# Side-chain swaps in an antibody against a Helicobacter FeoA-like protein

The target is a ferrous iron transporter FeoA-like domain-containing protein from Helicobacter, and the sequence studied may be a single domain of it. The binding site spans an N-terminal helix, the loop that follows it, and a helix and strand near the C-terminus.

Target sequence: MTSNTANALDTLETTTLNAITLDECKPNHCYKITSIHFTNQAIKERLASFGVVRGALCTILCAAPNKATLSIQVNQTLVALRGEEAKLIFVEPIHR

The starting binder is an antibody Fv: VH: EVQLVQSGAEVKKPGESLKISCRGSGYEFKYYKIGWVRQMPGKGLEWMGIIYPLPSAKRYSPSFQGQVTISADKSINTAYLQWSSLKASDTAMYYCARIPRGSDIPYYVLDYWGQGTLVTVSS VL: DIQMTQSPSSLSASVGDRVTITCRASQSISKYLNWYQQKPGKTPKLLIYAADKLQSGVPSRFSGSGSGTDFTLTISSLQPEDFATYYCQQGHGRANSSFGQGTKVEIK

Here is the predicted structure of the unmutated complex.
Amino acid sequence: MTSNTANALDTLETTTLNAITLDECKPNHCYKITSIHFTNQAIKERLASFGVVRGALCTILCAAPNKATLSIQVNQTLVALRGEEAKLIFVEPIHR
Amino acid sequence: EVQLVQSGAEVKKPGESLKISCRGSGYEFKYYKIGWVRQMPGKGLEWMGIIYPLPSAKRYSPSFQGQVTISADKSINTAYLQWSSLKASDTAMYYCARIPRGSDIPYYVLDYWGQGTLVTVSS
Amino acid sequence: DIQMTQSPSSLSASVGDRVTITCRASQSISKYLNWYQQKPGKTPKLLIYAADKLQSGVPSRFSGSGSGTDFTLTISSLQPEDFATYYCQQGHGRANSSFGQGTKVEIK
């Protein structure tokens, strides 16, 4: 029991340390949302209504150069994010 | 400009506790991981561990697991390295260093370094 | 854990010499290898990241190469300010990081 629990906790911490934020992602690559750190509840609820939640799969479509604005696709929905929002969304790459 | 300013040199006796600090400025501290590196007198660089302040995630090198505590306080942009009971073998220079952001960058690149904190532990 | 072995552990060279330092990983680390310079009494400085990418502000006489397990740092024409200890570091995200034991470059 303890070895499996310790391995699961170690794996989660390693996943978090290896995670990147959405603003760091490459276009046309798929990512899984691992955690979201919004403090503004209205933003959290709005993005959740578009499917931007922990566990969701997303694809980066494009990003604006100077002001980091991202367009992503989540479950057939196109979502526009500001750089500040994208920095609070942790992801991990999906390998296929 | 990016700076990591570490607390001053320490002279301690075995068995004493110690907490040294690394304050980041000139960048958004909580979004960048911080690595800790030990250098014993006349020796090479040793990886100690890493902390990511925003999610409060950390990991120790196996050699340092249980020997030190790595922590951070996001509200004052400061990372810490802490011993509950120092040994003479803890005598070393200790560096903090920043890990840059990016998906194509090696996970543990250390782009900006603190000036180091010399810790001397002797009877 | 991934062991990093540098060679040589020290070398003596003259100004103008071409210097080559090697670093070998105990298992493949792709191109996730970084090089640092540490002058006596000073803080380490990043020279090269991702095996062959030169950090901003680093002179072009420094270059890196390699992938997998074997990596090389080259100084094409050694200058007086290049006498230092050089460290490789693996930055692969599977486990912890680790450094090579260092290569001291001394004046002949």

All structures and effects described here come from computation, and none is measured experimentally. Numbering is sequential along each chain. Binder residues carry the prefix VH or VL, and unprefixed residues belong to the target. Each variant is compared with the template, the best design up to that point.

## VH Gly102Arg

VH Gly102, in CDR-H3, makes a backbone hydrogen bond to Glu24. With arginine here, the binder is predicted to grip the target about as well as before.

The arginine only grazes Ile20 and Glu24, and the backbone bond disappears. New contacts elsewhere, at Leu17 and Asn18, may offset that loss. The template is unchanged.

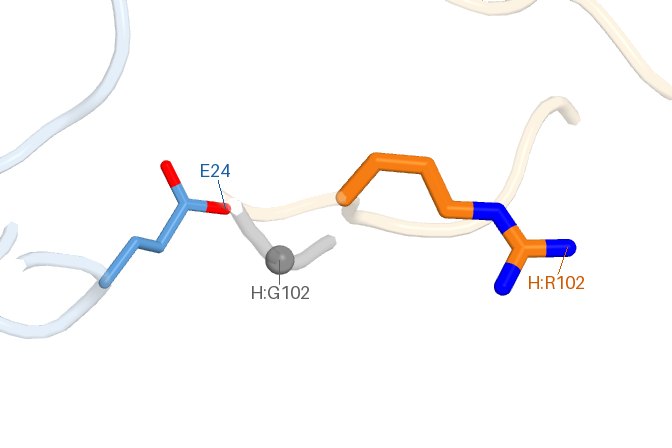
VH Gly102Arg beside Glu24, with the old side chain in gray, the new one in orange and target residues in blue. These views use one predicted model apiece and draw its polar contacts as dashes; a bond that most other predictions lack is treated as absent in the text.

## VH Tyr31Leu

VH Tyr31, in CDR-H1, rests against Lys87. The leucine variant is modelled as the stronger binder and becomes the template.

Leucine hardly reaches Lys87, and VH Glu28 loses its salt bridge to that residue. Meanwhile VH Tyr52 gains contact with Leu17, and VH Leu54 with His37. The benefit may therefore lie in how CDR-H2 settles, since the local contacts do not explain it.

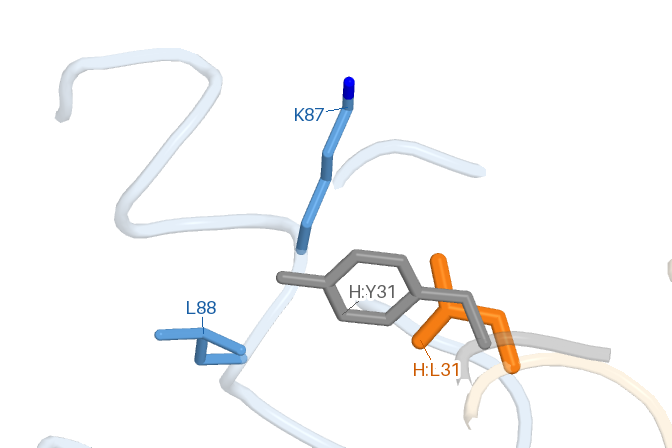
VH Tyr31Leu near Lys87 and Leu88.

## VH Tyr52Ile, Leu54Phe and Lys58Leu

In CDR-H2, VH Tyr52 packs against Leu17 and Phe90, VH Leu54 meets His37 and Phe90, and the backbone of VH Lys58 hydrogen-bonds to Glu13. The predicted outlook for swapping all three is strongly negative.

The variant has no reliable placement on the target. Reshaping so much of one loop may spoil its fit, but no single swap can be blamed. The template stands.

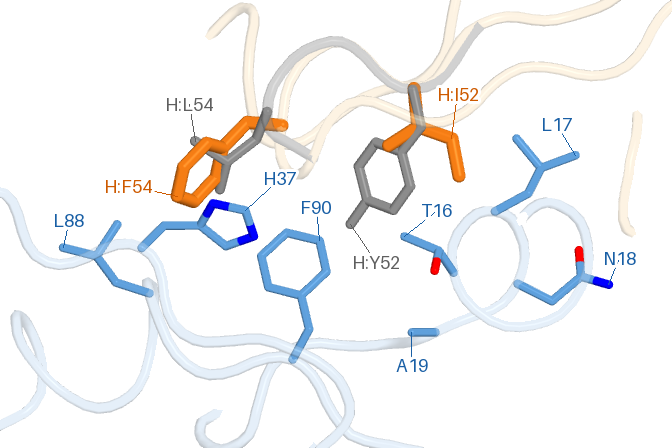
VH Tyr52Ile and Leu54Phe near Leu17, His37 and Phe90, with the variant laid onto the earlier design's pose.

## VH Leu54Arg, Arg59Phe and Tyr108Ile

VH Leu54 lies against His37 and Phe90, VH Arg59 against Leu17, and VH Tyr108 hydrogen-bonds to Asn18. After these swaps, the expected affinity is far lower, and the variant is discarded.

Again no dependable pose emerges. Placing a charge beside Phe90 and removing a hydrogen-bonding hydroxyl are plausible costs, though neither is isolated.

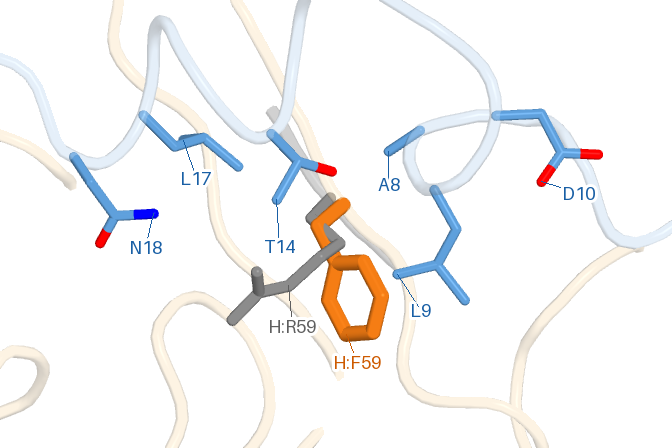
VH Arg59Phe near Asp10, Thr14, Leu17 and Asn18.

## VH Tyr52Ser, Leu54Trp and Pro106Leu

VH Tyr52 contacts Leu17 and Phe90, VH Leu54 contacts His37 and Phe90, and VH Pro106 sits on Asn18. The computed call for this combination is weaker binding, so the template stays.

Tryptophan and leucine keep their predecessors' partners, but serine only brushes Leu17, and the binder shifts on the target. Lost aromatic packing or the bulk of tryptophan could be responsible.

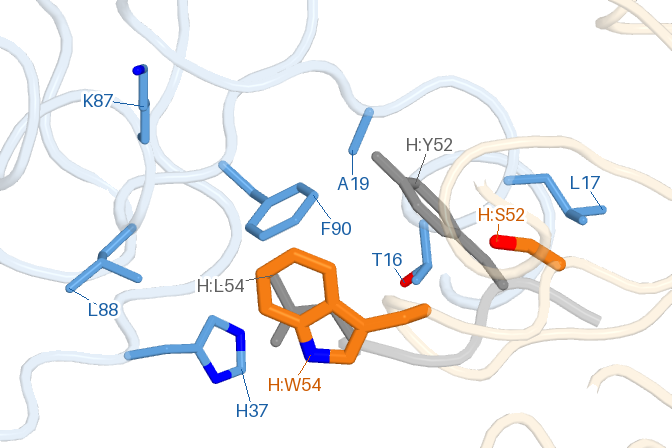
VH Leu54Trp and Tyr52Ser near Leu17, His37 and Phe90.

## VH Leu54Val, Pro55Glu and Arg59Met

VH Leu54 and VH Pro55 share Phe90 and touch His37 and Thr16 respectively, while VH Arg59 lies on Leu17. The prediction for this variant is a large loss of binding, and it is set aside.

No bound arrangement can be trusted. Glutamate is a reasonable suspect, because burying a carboxylate against a largely nonpolar surface is costly, but the other swaps may contribute.

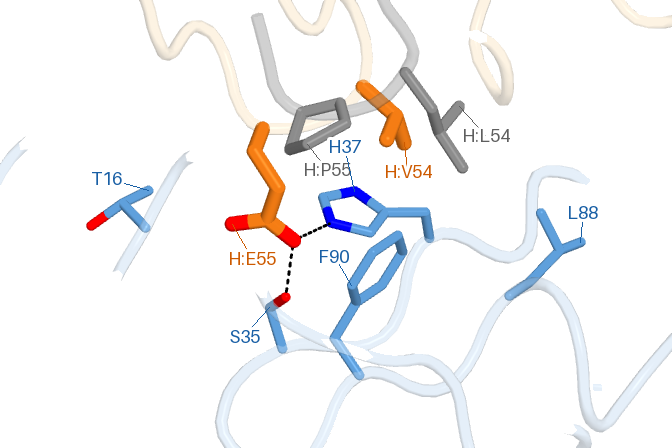
VH Pro55Glu and Leu54Val near Thr16, His37, Leu88 and Phe90.

## VH Leu31Phe, Pro55Phe and Ser103Tyr

VH Leu31 skims Lys87, VH Pro55 packs against Thr16 and Phe90, and VH Ser103 scarcely meets Ile20. With aromatic residues at all three positions, the binder is predicted to grip better, and it becomes the template.

VH Phe31 lies against Glu84 and Lys87, VH Phe55 adds His37 to proline's partners, and VH Tyr103 covers Cys25, Lys26 and Pro27. Together the rings appear to outweigh lost packing at VH Tyr52 and VH Leu54, as well as like charges brought close: VH Glu28 with Glu84, and VH Arg101 with Lys87.

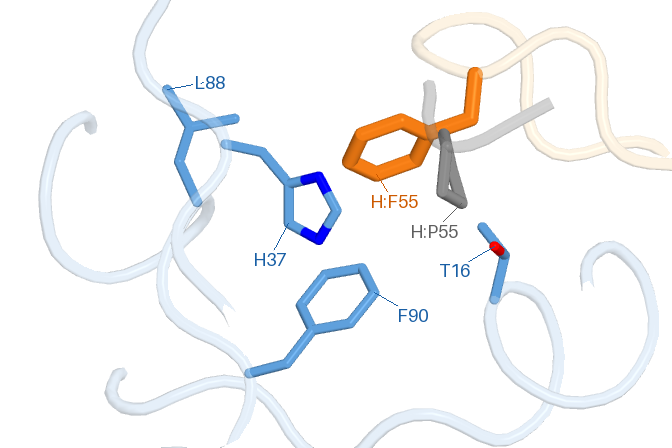
VH Pro55Phe among Thr16, His37, Leu88 and Phe90.

## VH Phe31Ala

VH Phe31 rests on Glu84 and Lys87. The alanine variant is modelled as the weaker binder and is not kept.

Alanine touches Leu88 instead. VH Lys30 gains hydrogen bonds to Thr39 and the His37 backbone, but VH Arg101 loses its salt bridge to Asp23. The ring probably helps seat this template, although size alone is no rule, given that leucine earlier outperformed tyrosine.

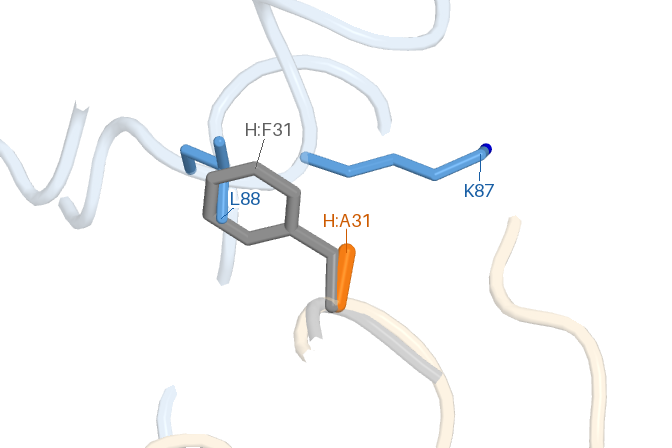
VH Phe31Ala near Lys87 and Leu88, with the old binder laid onto the new pose.

## VH Arg101Gly, Gly102Ser and Tyr103Arg

VH Arg101 hydrogen-bonds to Thr21, pairs with Asp23 and packs against Glu24 and Lys87. VH Gly102 grazes Glu24, and VH Tyr103 covers Cys25 through Pro27. The predicted outlook for this combination is negative, leaving the template in place.

The new glycine and serine make only glancing contacts. VH Arg103 bonds to the Glu24 backbone and touches Lys26, but approaches the similarly charged Lys67. Moving the positive charge along CDR-H3 apparently fails to replace the original polar network and ring packing.

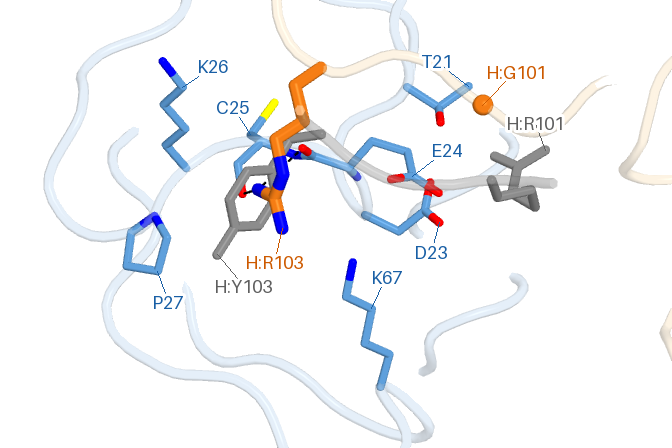
VH Tyr103Arg and Arg101Gly near Thr21, Asp23, Glu24, Lys26 and Lys67.

## VH Tyr108Phe

VH Tyr108 now makes only a marginal contact with Asn18. After the swap to phenylalanine, the expected affinity is about the same.

The new ring has no consistent target partner, suggesting that the hydroxyl contributes little in this template. The tyrosine is retained.

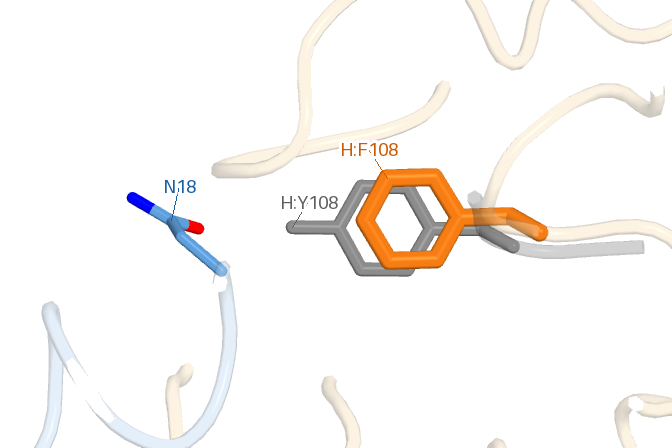
VH Tyr108Phe beside Asn18.

## VH Glu28Lys, Phe31Leu and Tyr103Phe

VH Glu28 sits near the like-charged Glu84, VH Phe31 packs against Glu84 and Lys87, and VH Tyr103 lies along Cys25 through Pro27. The computed call is much weaker binding, and the variant is dropped.

VH Lys28 forms a salt bridge with Glu84, and VH Leu31 contacts Lys87 and Leu88. However, VH Phe103 leaves tyrosine's patch and just brushes Glu24. That lost packing may matter more than the improved charge pairing, though the swaps cannot be separated.

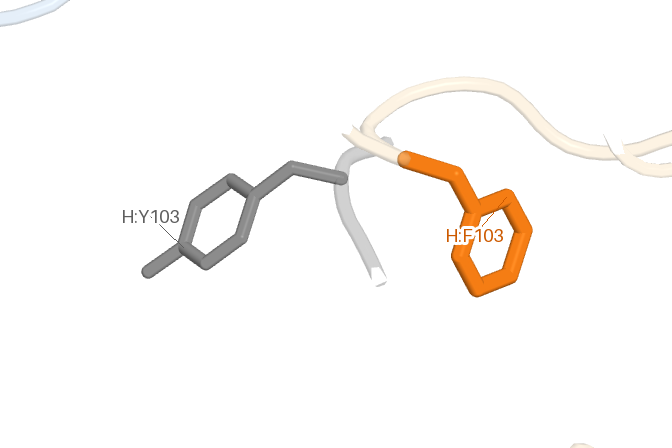
VH Tyr103Phe, with the old binder laid onto the new pose and no target residue close enough to be drawn.

## VH Arg59Trp

VH Arg59 lightly touches Thr14 and Leu17. The prediction for tryptophan here is essentially no change in binding, so arginine stays.

The indole packs against Thr14 without evident benefit, suggesting that this position has some room but little to gain from bulk.

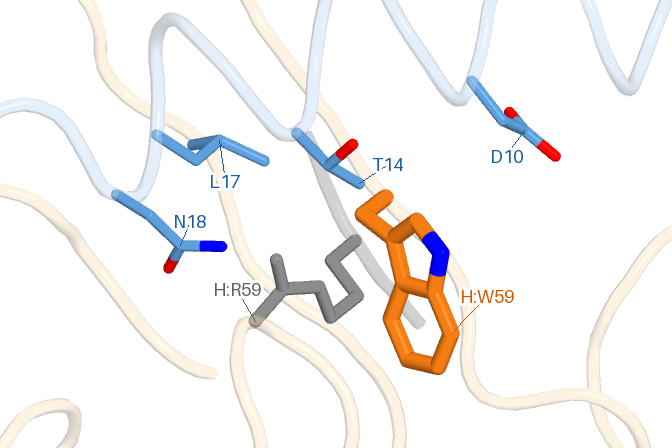
VH Arg59Trp near Asp10, Thr14, Leu17 and Asn18.

## VH Phe55Val

VH Phe55 spans Thr16, His37 and Phe90. With valine, the binder is predicted to grip less well, and the template is retained.

Valine keeps Thr16 and Phe90 but misses His37, as proline did. A restored salt bridge between VH Glu28 and Lys87 does not make up the difference. This isolated swap suggests that the ring's reach across the patch matters.

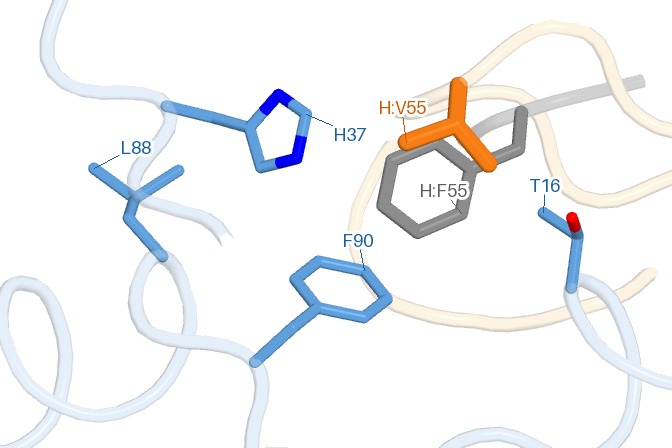
VH Phe55Val among Thr16, His37, Leu88 and Phe90.

## VH Leu54Ile

VH Leu54 now packs against Leu88. The isoleucine variant is modelled as the stronger binder and becomes the template.

Isoleucine itself only skims Leu88, but VH Phe31 and VH Phe55 both gain contact with that residue, and VH Tyr52 returns to Leu17. Branching closer to the backbone may leave the neighboring rings room to settle.

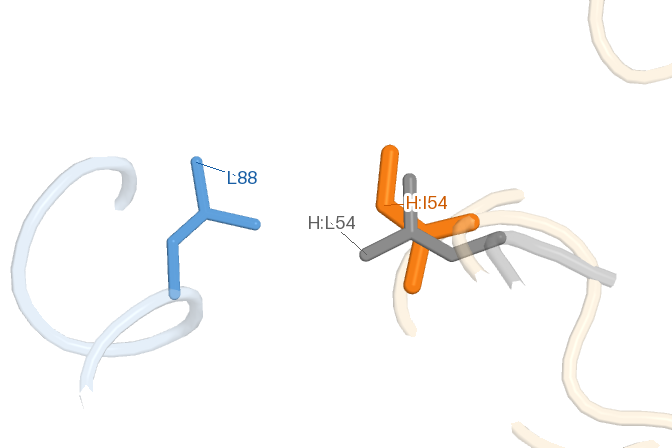
VH Leu54Ile beside Leu88.

## VH Ile54Val

VH Ile54 makes slight contact with Leu88. The predicted outlook for valine is roughly neutral, and isoleucine is kept.

Valine grazes Leu88 similarly, while VH Tyr103 loses contact with Cys25. Both side chains are β-branched, so shape may count for more here than direct packing.

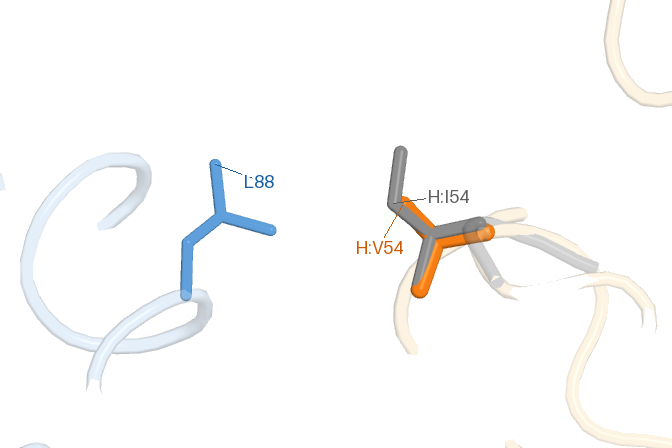
VH Ile54Val beside Leu88.

## What the target wants from a binder

The best design carries VH Tyr31Phe, Leu54Ile, Pro55Phe and Ser103Tyr. It is predicted to bind far better than the starting Fv, with moderate confidence in the modelled interface.

Final sequence: VH: EVQLVQSGAEVKKPGESLKISCRGSGYEFKFYKIGWVRQMPGKGLEWMGIIYPIFSAKRYSPSFQGQVTISADKSINTAYLQWSSLKASDTAMYYCARIPRGYDIPYYVLDYWGQGTLVTVSS VL: DIQMTQSPSSLSASVGDRVTITCRASQSISKYLNWYQQKPGKTPKLLIYAADKLQSGVPSRFSGSGSGTDFTLTISSLQPEDFATYYCQQGHGRANSSFGQGTKVEIK

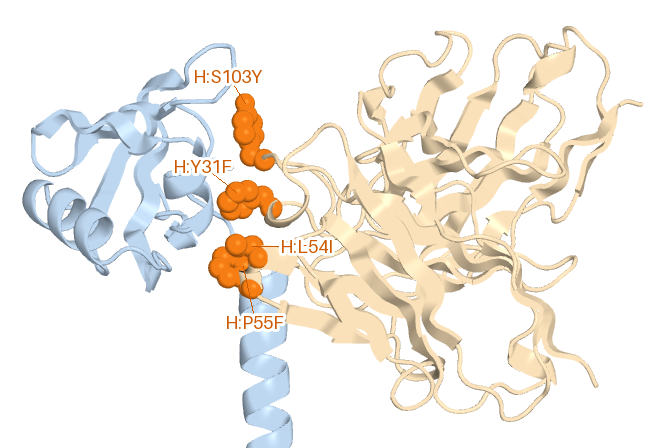
The final complex, with the target in pale blue, the binder in pale orange and side chains that differ from the start as orange spheres.

The predictions favor phenylalanine at VH 55, covering Thr16, His37, Leu88 and Phe90, and at VH 31, against Glu84, Lys87 and Leu88. Between these rings, VH 54 does best with a compact β-branched residue, isoleucine or valine. Tyrosine at VH 103 covers Cys25 through Pro27, although its contribution is never isolated.

The modelled interface also retains polar anchors: VH Arg101 with Thr21 and Asp23, VH Asp104 with Lys26, and VH Lys33 with the Leu17 backbone. VH Ile50, Tyr52 and Ala57 pack around Leu17, and VH Tyr107 meets Asn18. The single swaps tried at VH 59, 102 and 108 make little predicted difference.

The predictions argue against shrinking the rings at VH 31 and 55. More tentatively, because the evidence comes from combined swaps, they disfavor replacing VH Tyr52, Arg101 or Tyr103, placing charges beside Phe90, and remodelling several CDR-H2 positions at once.